The target is a helix-turn-helix protein from Halobacteroidaceae, possibly a single domain of it: MDFADFINGYMDKNNLSYRKMGELCSISHAEISRLAKGKEPSIKTIDKISQGTEVARNRLLKLAGYLEDDTADKNLNQQLPEEVLKLLGEEELDFLIELSQDDQRQILLKESKKLSDEDLAKIIKIIKTFATEDDVPPK

The starting design is an 81-residue minibinder with three helices: SNEERERREKLVALLRIARSQLEKLKEEKRRGDEEVVRRSARILFGILAFIFATYIINSDVASEELIDEWISIFRQFLDVV

Predicted complex (target, then binder):
Amino acid sequence: MDFADFINGYMDKNNLSYRKMGELCSISHAEISRLAKGKEPSIKTIDKISQGTEVARNRLLKLAGYLEDDTADKNLNQQLPEEVLKLLGEEELDFLIELSQDDQRQILLKESKKLSDEDLAKIIKIIKTFATEDDVPPK
Amino acid sequence: SNEERERREKLVALLRIARSQLEKLKEEKRRGDEEVVRRSARILFGILAFIFATYIINSDVASEELIDEWISIFRQFLDVV
């Protein structure tokens, strides 16, 4: 997710026009429109959006590219079980760490909590069927 | 083949690690250590997602028994969090 995606998603979720979003954040609607189209926000703009939306300043700084997610990456890498570190190569470890930090996938998996074990097994079988059909090797 | 056997053994080892991490997460939850629980949950989620992407949807080495074990671990993980 980049900053423009955040702006568009926030307005959609809260049914806000550019004008209403601008009123919320004390930013002109023209500037909101430019941000929604991919303009890089200034730090002052990020501060105003943080105050208006009540979204954490550091999260907005990360979305805009002013902060790296290295603190979370570094801590998770150091906290992996030794058995995993010994079992997996560097590329596999990098992929595992990437997956562990993917908030969208974590949200989706938490939503799957509403499914029964039977329904979850059915979903897995369906996913495997699509993967097999798209990538069927010769026997 | 030796390559398929090695991949299956690696899958089994990863599932054993995931099960161990699940028990660790349950204990941390009982202790009320919310910061530790959040970190451990991200780690277990990463392990489970890695197994799924690498060994379940893209591979023939996961038997029904191993898939059921993954589902069991995943379901209990969701119940903890």

The site lies on the target's helices and loops from Glu68 to Lys128, a stretch that mixes hydrophobic and charged side chains. All structures and binding effects described here are inferred by computation, not observed. Each round edits the binder and compares the result with the parent sequence, meaning the best design so far.

## Round 1: F45N, F52Q, L78I

F45N and F52Q replace aromatic rings in helix 2 with amides, and L78I moves a side-chain branch in helix 3. The starting design has no reliable placement on the target, so the old residues have no known partners. The variant ranks about the same and is equally hard to place, so it is set aside.

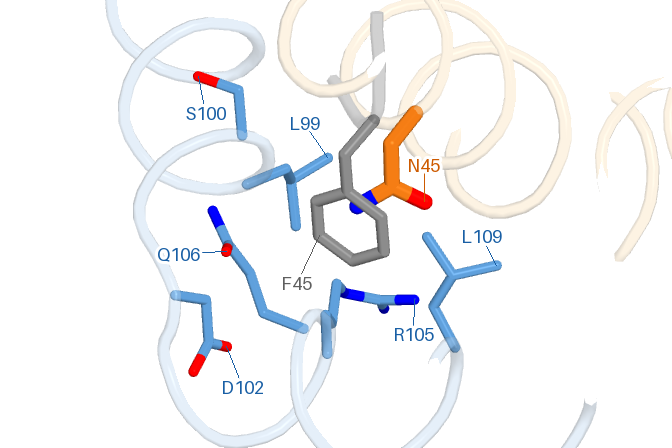
F45N with the old side chain gray, the new one orange, and target residues including Ser100, Arg105, Gln106 and Leu109 blue. Each close-up shows one of several predicted models, with close polar atoms joined by dashes; the text counts only contacts that most of the models share.

## Round 2: Y55N

Y55N shrinks a helix 2 tyrosine, whose contacts are unknown, to a small amide. Predicted affinity is essentially unchanged. The binding mode remains uncertain, and the parent sequence stays.

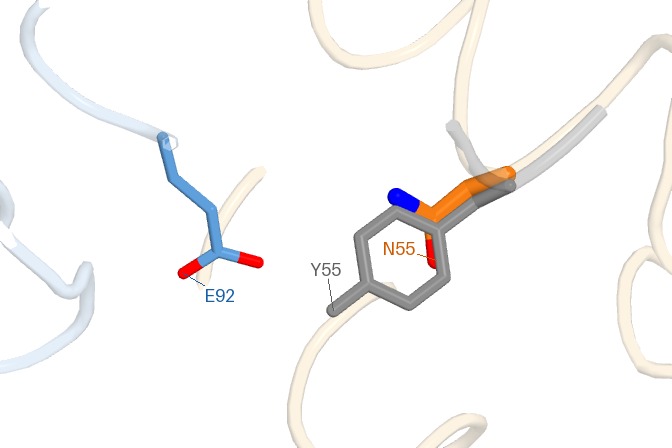
Y55N with target Glu92.

## Round 3: G46F

G46F adds a ring to helix 2 at a glycine with no established partner. It underperforms in silico and is dropped. Crowding is conceivable, but neither design is placed well enough to show it.

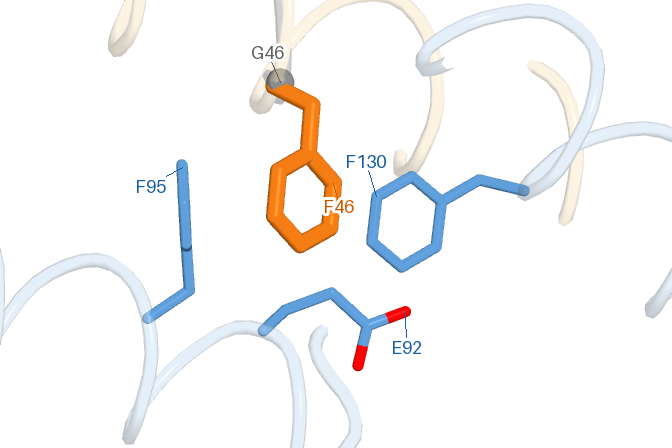
G46F with target Glu92, Phe95 and Phe130, the old binder overlaid on the new pose.

## Round 4: Q21K, R42K, I67V, F74Y

Q21K adds a charge to helix 1, R42K swaps basic residues in helix 2, and I67V and F74Y remove a carbon and add a hydroxyl in helix 3. The old contacts are undefined. The ranking holds roughly level, no dependable interface emerges, and none of the edits is kept.

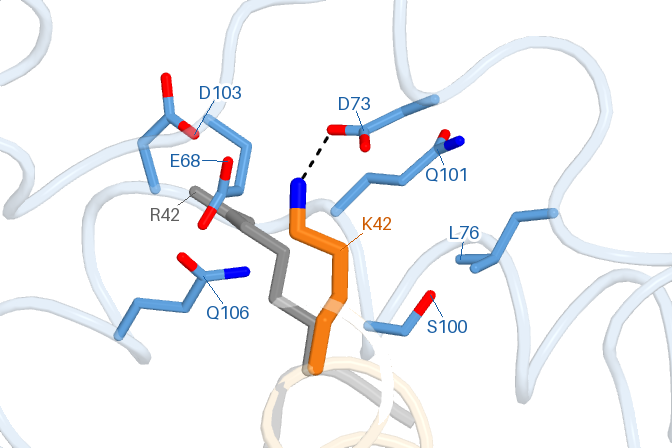
R42K with target residues including Glu68, Asp73, Leu76 and Ser100.

## Round 5: I17V, R39H, I56T, I71Q

I17V trims helix 1, R39H shortens a helix 2 side chain, and I56T and I71Q make helices 2 and 3 more polar. None of the old residues has an assignable partner. In silico, this variant performs much like the parent sequence, which remains. Its placement is still unresolved.

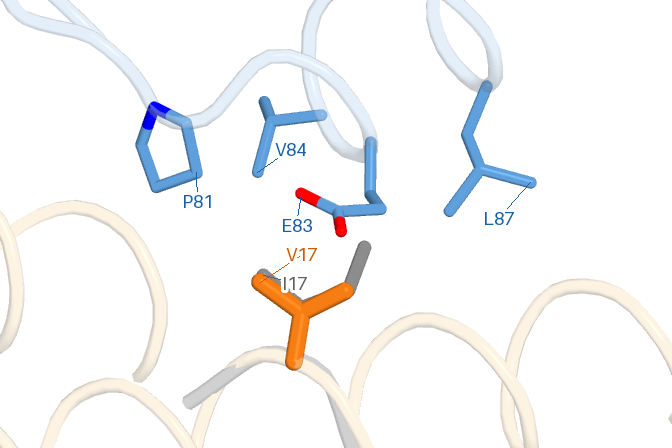
I17V with target Pro81, Glu83, Val84 and Leu87.

## Round 6: F74L

F74L turns an aromatic residue of helix 3, again without known contacts, into an aliphatic one. Predicted affinity hardly moves, and the edit is left behind. Without a credible complex, such a tie says little about what a position needs.

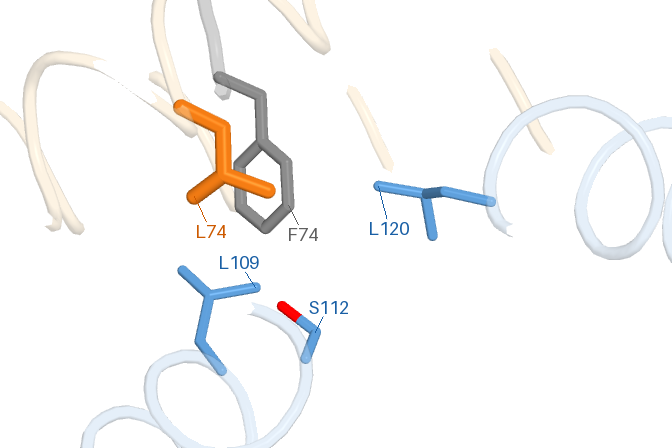
F74L with target Leu109, Ser112 and Leu120.

## Round 7: L14S, I56V, S59G

L14S and I56V reduce hydrophobic bulk in helices 1 and 2, while S59G removes a loop side chain. Their former contacts cannot be assigned. The combination ranks worse and is discarded. Its pose is also uncertain, so no particular interaction explains the decline.

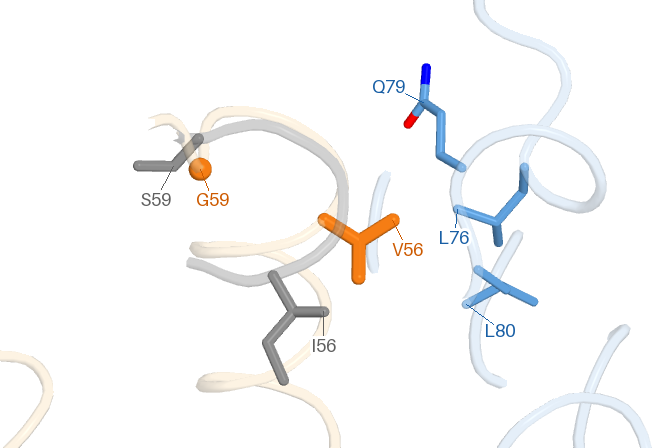
I56V and S59G with target Leu76, Gln79 and Leu80, the old binder overlaid on the new pose.

## Round 8: Q21L, R39I, F52Q, Y55W

Q21L in helix 1 and R39I in helix 2 turn polar residues hydrophobic, while F52Q and Y55W replace two helix 2 aromatics. The old residues have no defined partners. This variant outperforms the parent sequence in silico and replaces it.

The binder now has a credible pose. Its Leu21 rests on target Pro81 and its Ile39 on target Gln79. Binder Gln52 grazes target Arg105 and Ile127, and binder Trp55 brushes target Lys128. Hydrophobic packing around the target's Gln79 and Pro81 may help settle the complex, but the four edits share the credit.

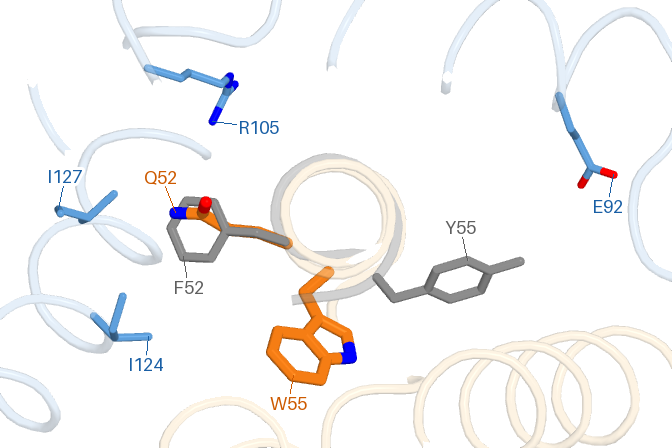
F52Q and Y55W with target Glu92, Arg105, Ile124 and Ile127.

## Round 9: A41S

A41S adds a hydroxyl to a helix 2 alanine that has no persistent contact with the target. Predicted affinity increases, and the edit joins the parent sequence. The serine makes no lasting contact either, so the contacts leave this gain unexplained.

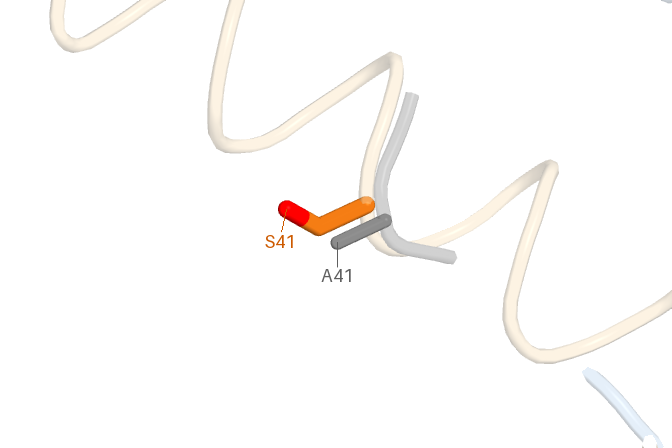
A41S, with no target residue near enough to draw.

## Round 10: F45N

F45N is now tried alone. The binder's Phe45, in helix 2, lies against target Ser100, Arg105, Gln106 and Leu109. The variant ranks worse and is not kept.

The asparagine only skims target Ser100 and Leu109. Binder Lys10, Ile39 and Ile43 also lose packing against target Leu88, Ala72 and Leu76, respectively, though binder Arg38 reaches target Glu68. A broad ring probably covers the leucine and the carbon stems of its polar neighbours better than a short amide can. The same edit in round 1 had no settled interface to disturb.

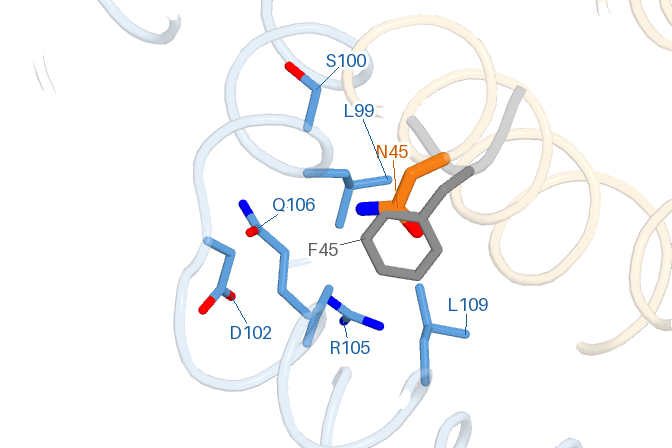
F45N with target residues including Ser100, Arg105, Gln106 and Leu109.

## Round 11: F45N, F77M, L78I

F45N removes the same ring, accompanied by F77M and L78I in helix 3. Binder Phe77 has no regular partner, while binder Leu78 packs against target Lys113 and shares a backbone hydrogen bond with it. Predicted affinity decreases, so the parent sequence stands.

Binder Asn45 just reaches target Arg105 and Gln106, binder Met77 grazes target Leu109, and binder Ile78 meets target Ser112, Lys113 and Leu120. Despite gains elsewhere, including a salt bridge from binder Asp68 to target Lys128, binder Trp70 and Phe74 lose target Ile124 and Leu120. Round 10 makes F45N the likely liability, without clearing the other edits.

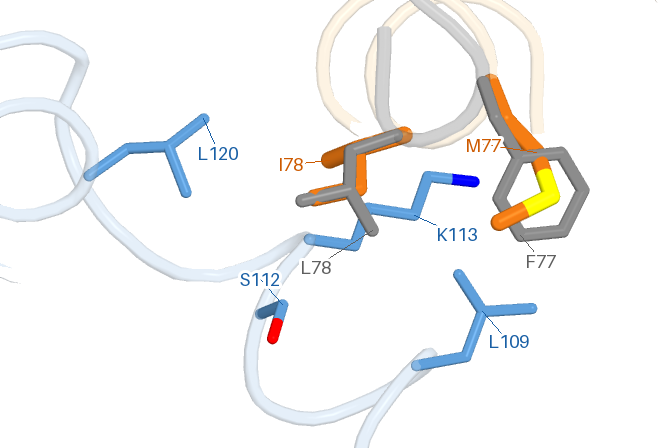
L78I and F77M with target Leu109, Ser112, Lys113 and Leu120, the old binder overlaid on the new pose.

## Round 12: A49G

A49G removes the helix 2 methyl group that sits against target Leu99. The design underperforms in silico and is set aside. Glycine makes only glancing contact with target Leu99 and Arg105, and binder Ile39 loses target Ala72. Reduced hydrophobic contact is a plausible cause, as is glycine's tendency to loosen helices.

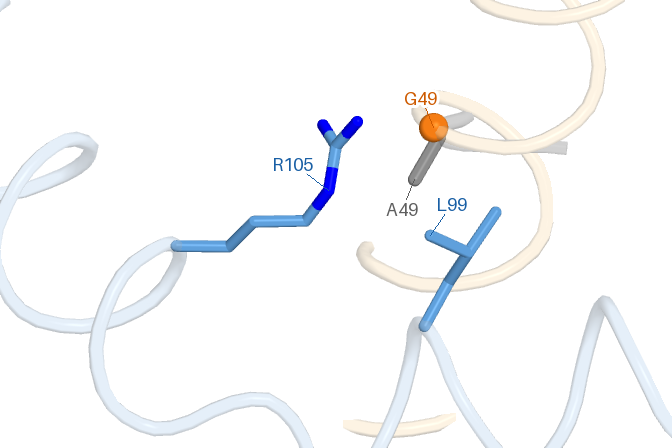
A49G with target Leu99 and Arg105.

## Round 13: A49G, F74Y, L78I

A49G again takes the methyl away from target Leu99, this time with F74Y and L78I in helix 3. Binder Phe74 packs against target Leu109 and Leu120, and binder Leu78 engages target Lys113. Together the edits rank better, and all three enter the parent sequence.

Binder Gly49 still makes little contact. Binder Tyr74 keeps target Leu109, while binder Ile78 spans target Leu109, Ser112 and Lys113. Binder Phe45 gains a backbone hydrogen bond with target Arg105, though binder Lys10 and Arg75 each give up an interaction. Since A49G alone ranks worse, the benefit probably comes from helix 3, but its two edits cannot be separated.

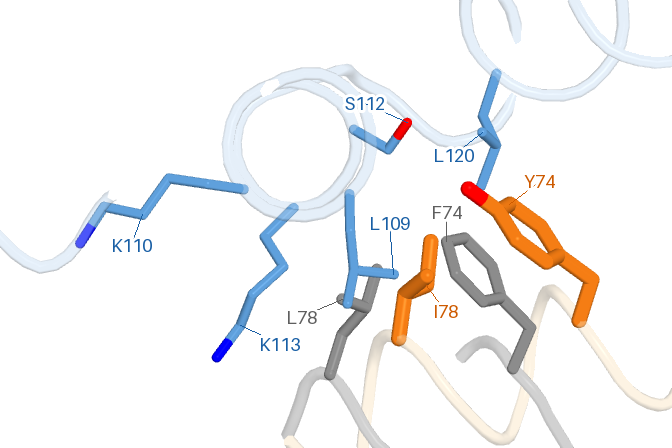
L78I and F74Y with target residues including Leu109, Ser112, Lys113 and Leu120.

## Round 14: G49W

G49W puts the largest side chain where the helix 2 glycine only brushes target Leu99 and Arg105. Predicted affinity increases sharply, and the variant becomes the parent sequence.

The indole ring packs against target Leu99, Arg105, Leu108, Ile124 and Ile127. Binder Arg42 gains a salt bridge to target Glu68, and binder Tyr74 a hydrogen bond to target Ser112. Binder Phe45 loses its backbone bond, and binder Ile67 leaves target Lys128. Tryptophan appears to fill a largely hydrophobic pocket that alanine only begins to occupy and glycine leaves empty, which fits both single edits at this position.

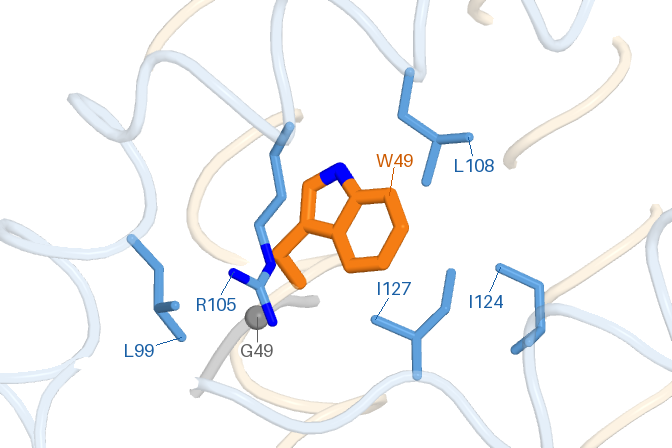
G49W with target Leu99, Arg105, Leu108, Ile124 and Ile127.

## Round 15: R42M

R42M removes a charge from helix 2, where the arginine lies against target Glu68, Leu76 and Ser100 and forms a salt bridge with Glu68. The result ranks worse, so arginine stays.

Methionine packs against target Ser100 and Gln101, with a backbone hydrogen bond to Ser100, but cannot form the salt bridge. Binder Ile43, Phe45 and Trp49 lose target Pro81, Ser100 and Leu99, respectively, while helix 3 picks up some packing. The charge pair may help hold helix 2 in position.

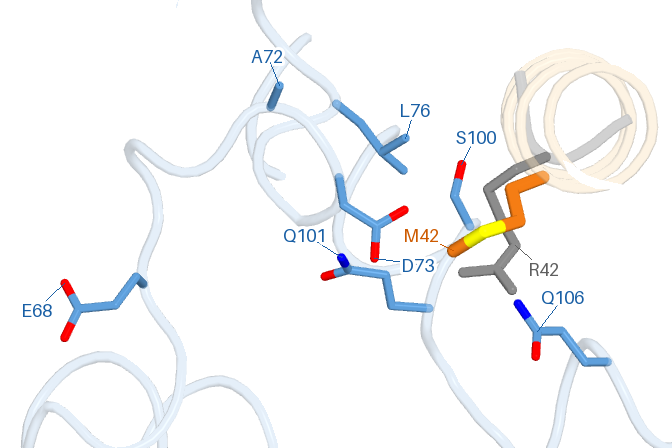
R42M with target residues including Glu68, Leu76, Ser100 and Gln101.

## Round 16: I43Y, F50H, E64L, R75Q

I43Y and F50H alter helix 2, and E64L and R75Q remove charges from helix 3. Binder Ile43 sits against target Leu76, Gln79, Leu80 and Pro81, and binder Phe50 against target Leu88, Glu92, Phe95 and Leu96. Binder Glu64 pairs with target Lys125. Binder Arg75 pairs with target Asp117 and hydrogen-bonds to the backbone of target Ser112 and Leu115.

Predicted affinity decreases steeply, and the edits are rejected. The binder can no longer be placed reliably. Tyrosine may crowd its patch, histidine may be too polar, and neither salt bridge is possible, but no single edit can be blamed.

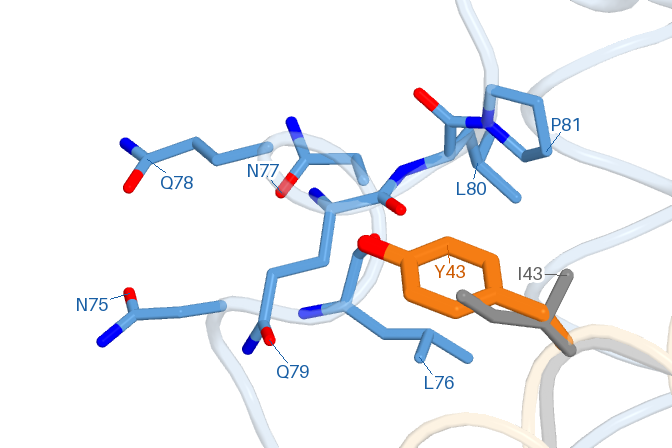
I43Y with target residues including Leu76, Gln79, Leu80 and Pro81, the variant overlaid on the earlier pose.

## Round 17: G46F, N58D, R75K

G46F enlarges a helix 2 glycine that lightly touches target Leu96 and Ser100. N58D adds charge at a loop position without stable contacts, and R75K replaces the arginine that engages target Asp117 and the nearby backbone. The variant ranks far worse, leaving the parent sequence in place.

Its pose is again uncertain. A ring may not fit where glycine approaches the target, consistent with round 3, and lysine keeps the charge but lacks arginine's broad hydrogen-bonding group. These possibilities remain entangled.

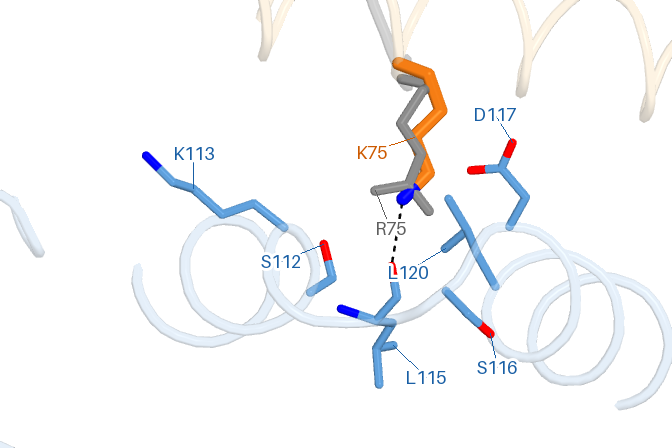
R75K with target residues including Ser112, Leu115 and Asp117.

## Round 18: I56L, I57V, E64H, I71V

I56L and I57V alter helix 2, and E64H and I71V alter helix 3. Binder Ile56 grazes target Ile124, binder Ile57 meets target Ile126 and Lys128, binder Glu64 pairs with target Lys125, and binder Ile71 rests on target Ala121. Predicted affinity stays about level, and the parent sequence is retained. None of the new residues keeps a consistent contact, suggesting that these interactions are dispensable.

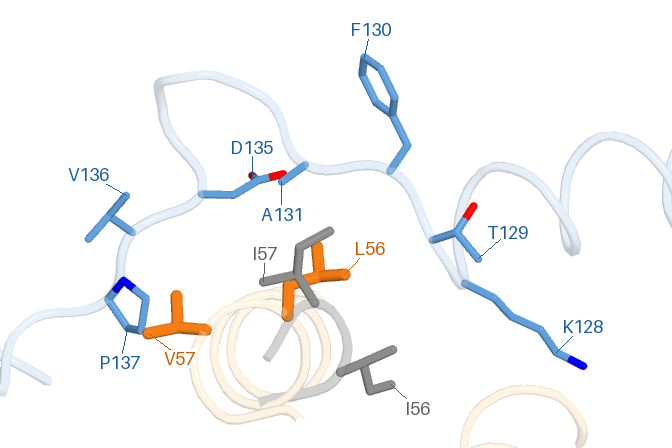
I57V and I56L with target residues including Lys128, Thr129 and Phe130, the old binder overlaid on the new pose.

## What the target asks of a binder

The best design overall comes from round 14: SNEERERREKLVALLRIARSLLEKLKEEKRRGDEEVVRISSRILFGILWFIQATWIINSDVASEELIDEWISIYRQFIDVV

It carries Q21L, R39I, A41S, A49W (by way of glycine), F52Q, Y55W, F74Y and L78I. It ranks far better than the start, with a confidently predicted interface.

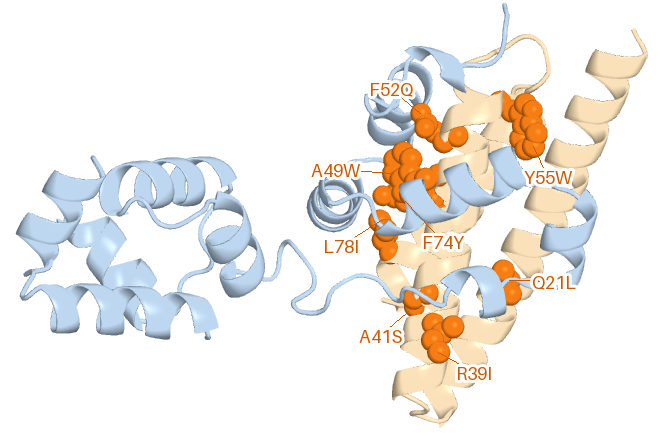
The final complex, with the target pale blue, the binder pale orange, and side chains that differ from the start as orange spheres.

Single edits give the firmest guidance, and it concerns helix 2. The predictions favor a large aromatic at binder position 49, reaching target Leu99, Leu108, Ile124 and Ile127. They also favor phenylalanine at binder position 45 against target Arg105 and Leu109, and arginine at binder position 42 opposite target Glu68.

Other preferences rest on grouped edits and modelled contacts. On the binder, the predictions favor hydrophobic residues at 21, 39 and 43 around target Leu76 to Pro81, and phenylalanine at 50 against target Phe95 and Leu96. Binder Leu14 and Ile17 cover target Leu87 and Val84, and binder Gln52 hydrogen-bonds to the backbone of target Ile124 and Ile127. In helix 3, the favored arrangement has Tyr74 and Ile78 against target Leu109 and Ser112, with Arg75 facing target Asp117.

Binder positions 56, 57, 64 and 71 appear more forgiving. The predictions argue against a tiny residue at 49, a small polar one at 45, a neutral one at 42, bulk at 46 and, more tentatively, replacing the binder's Ile43, Phe50 or Arg75.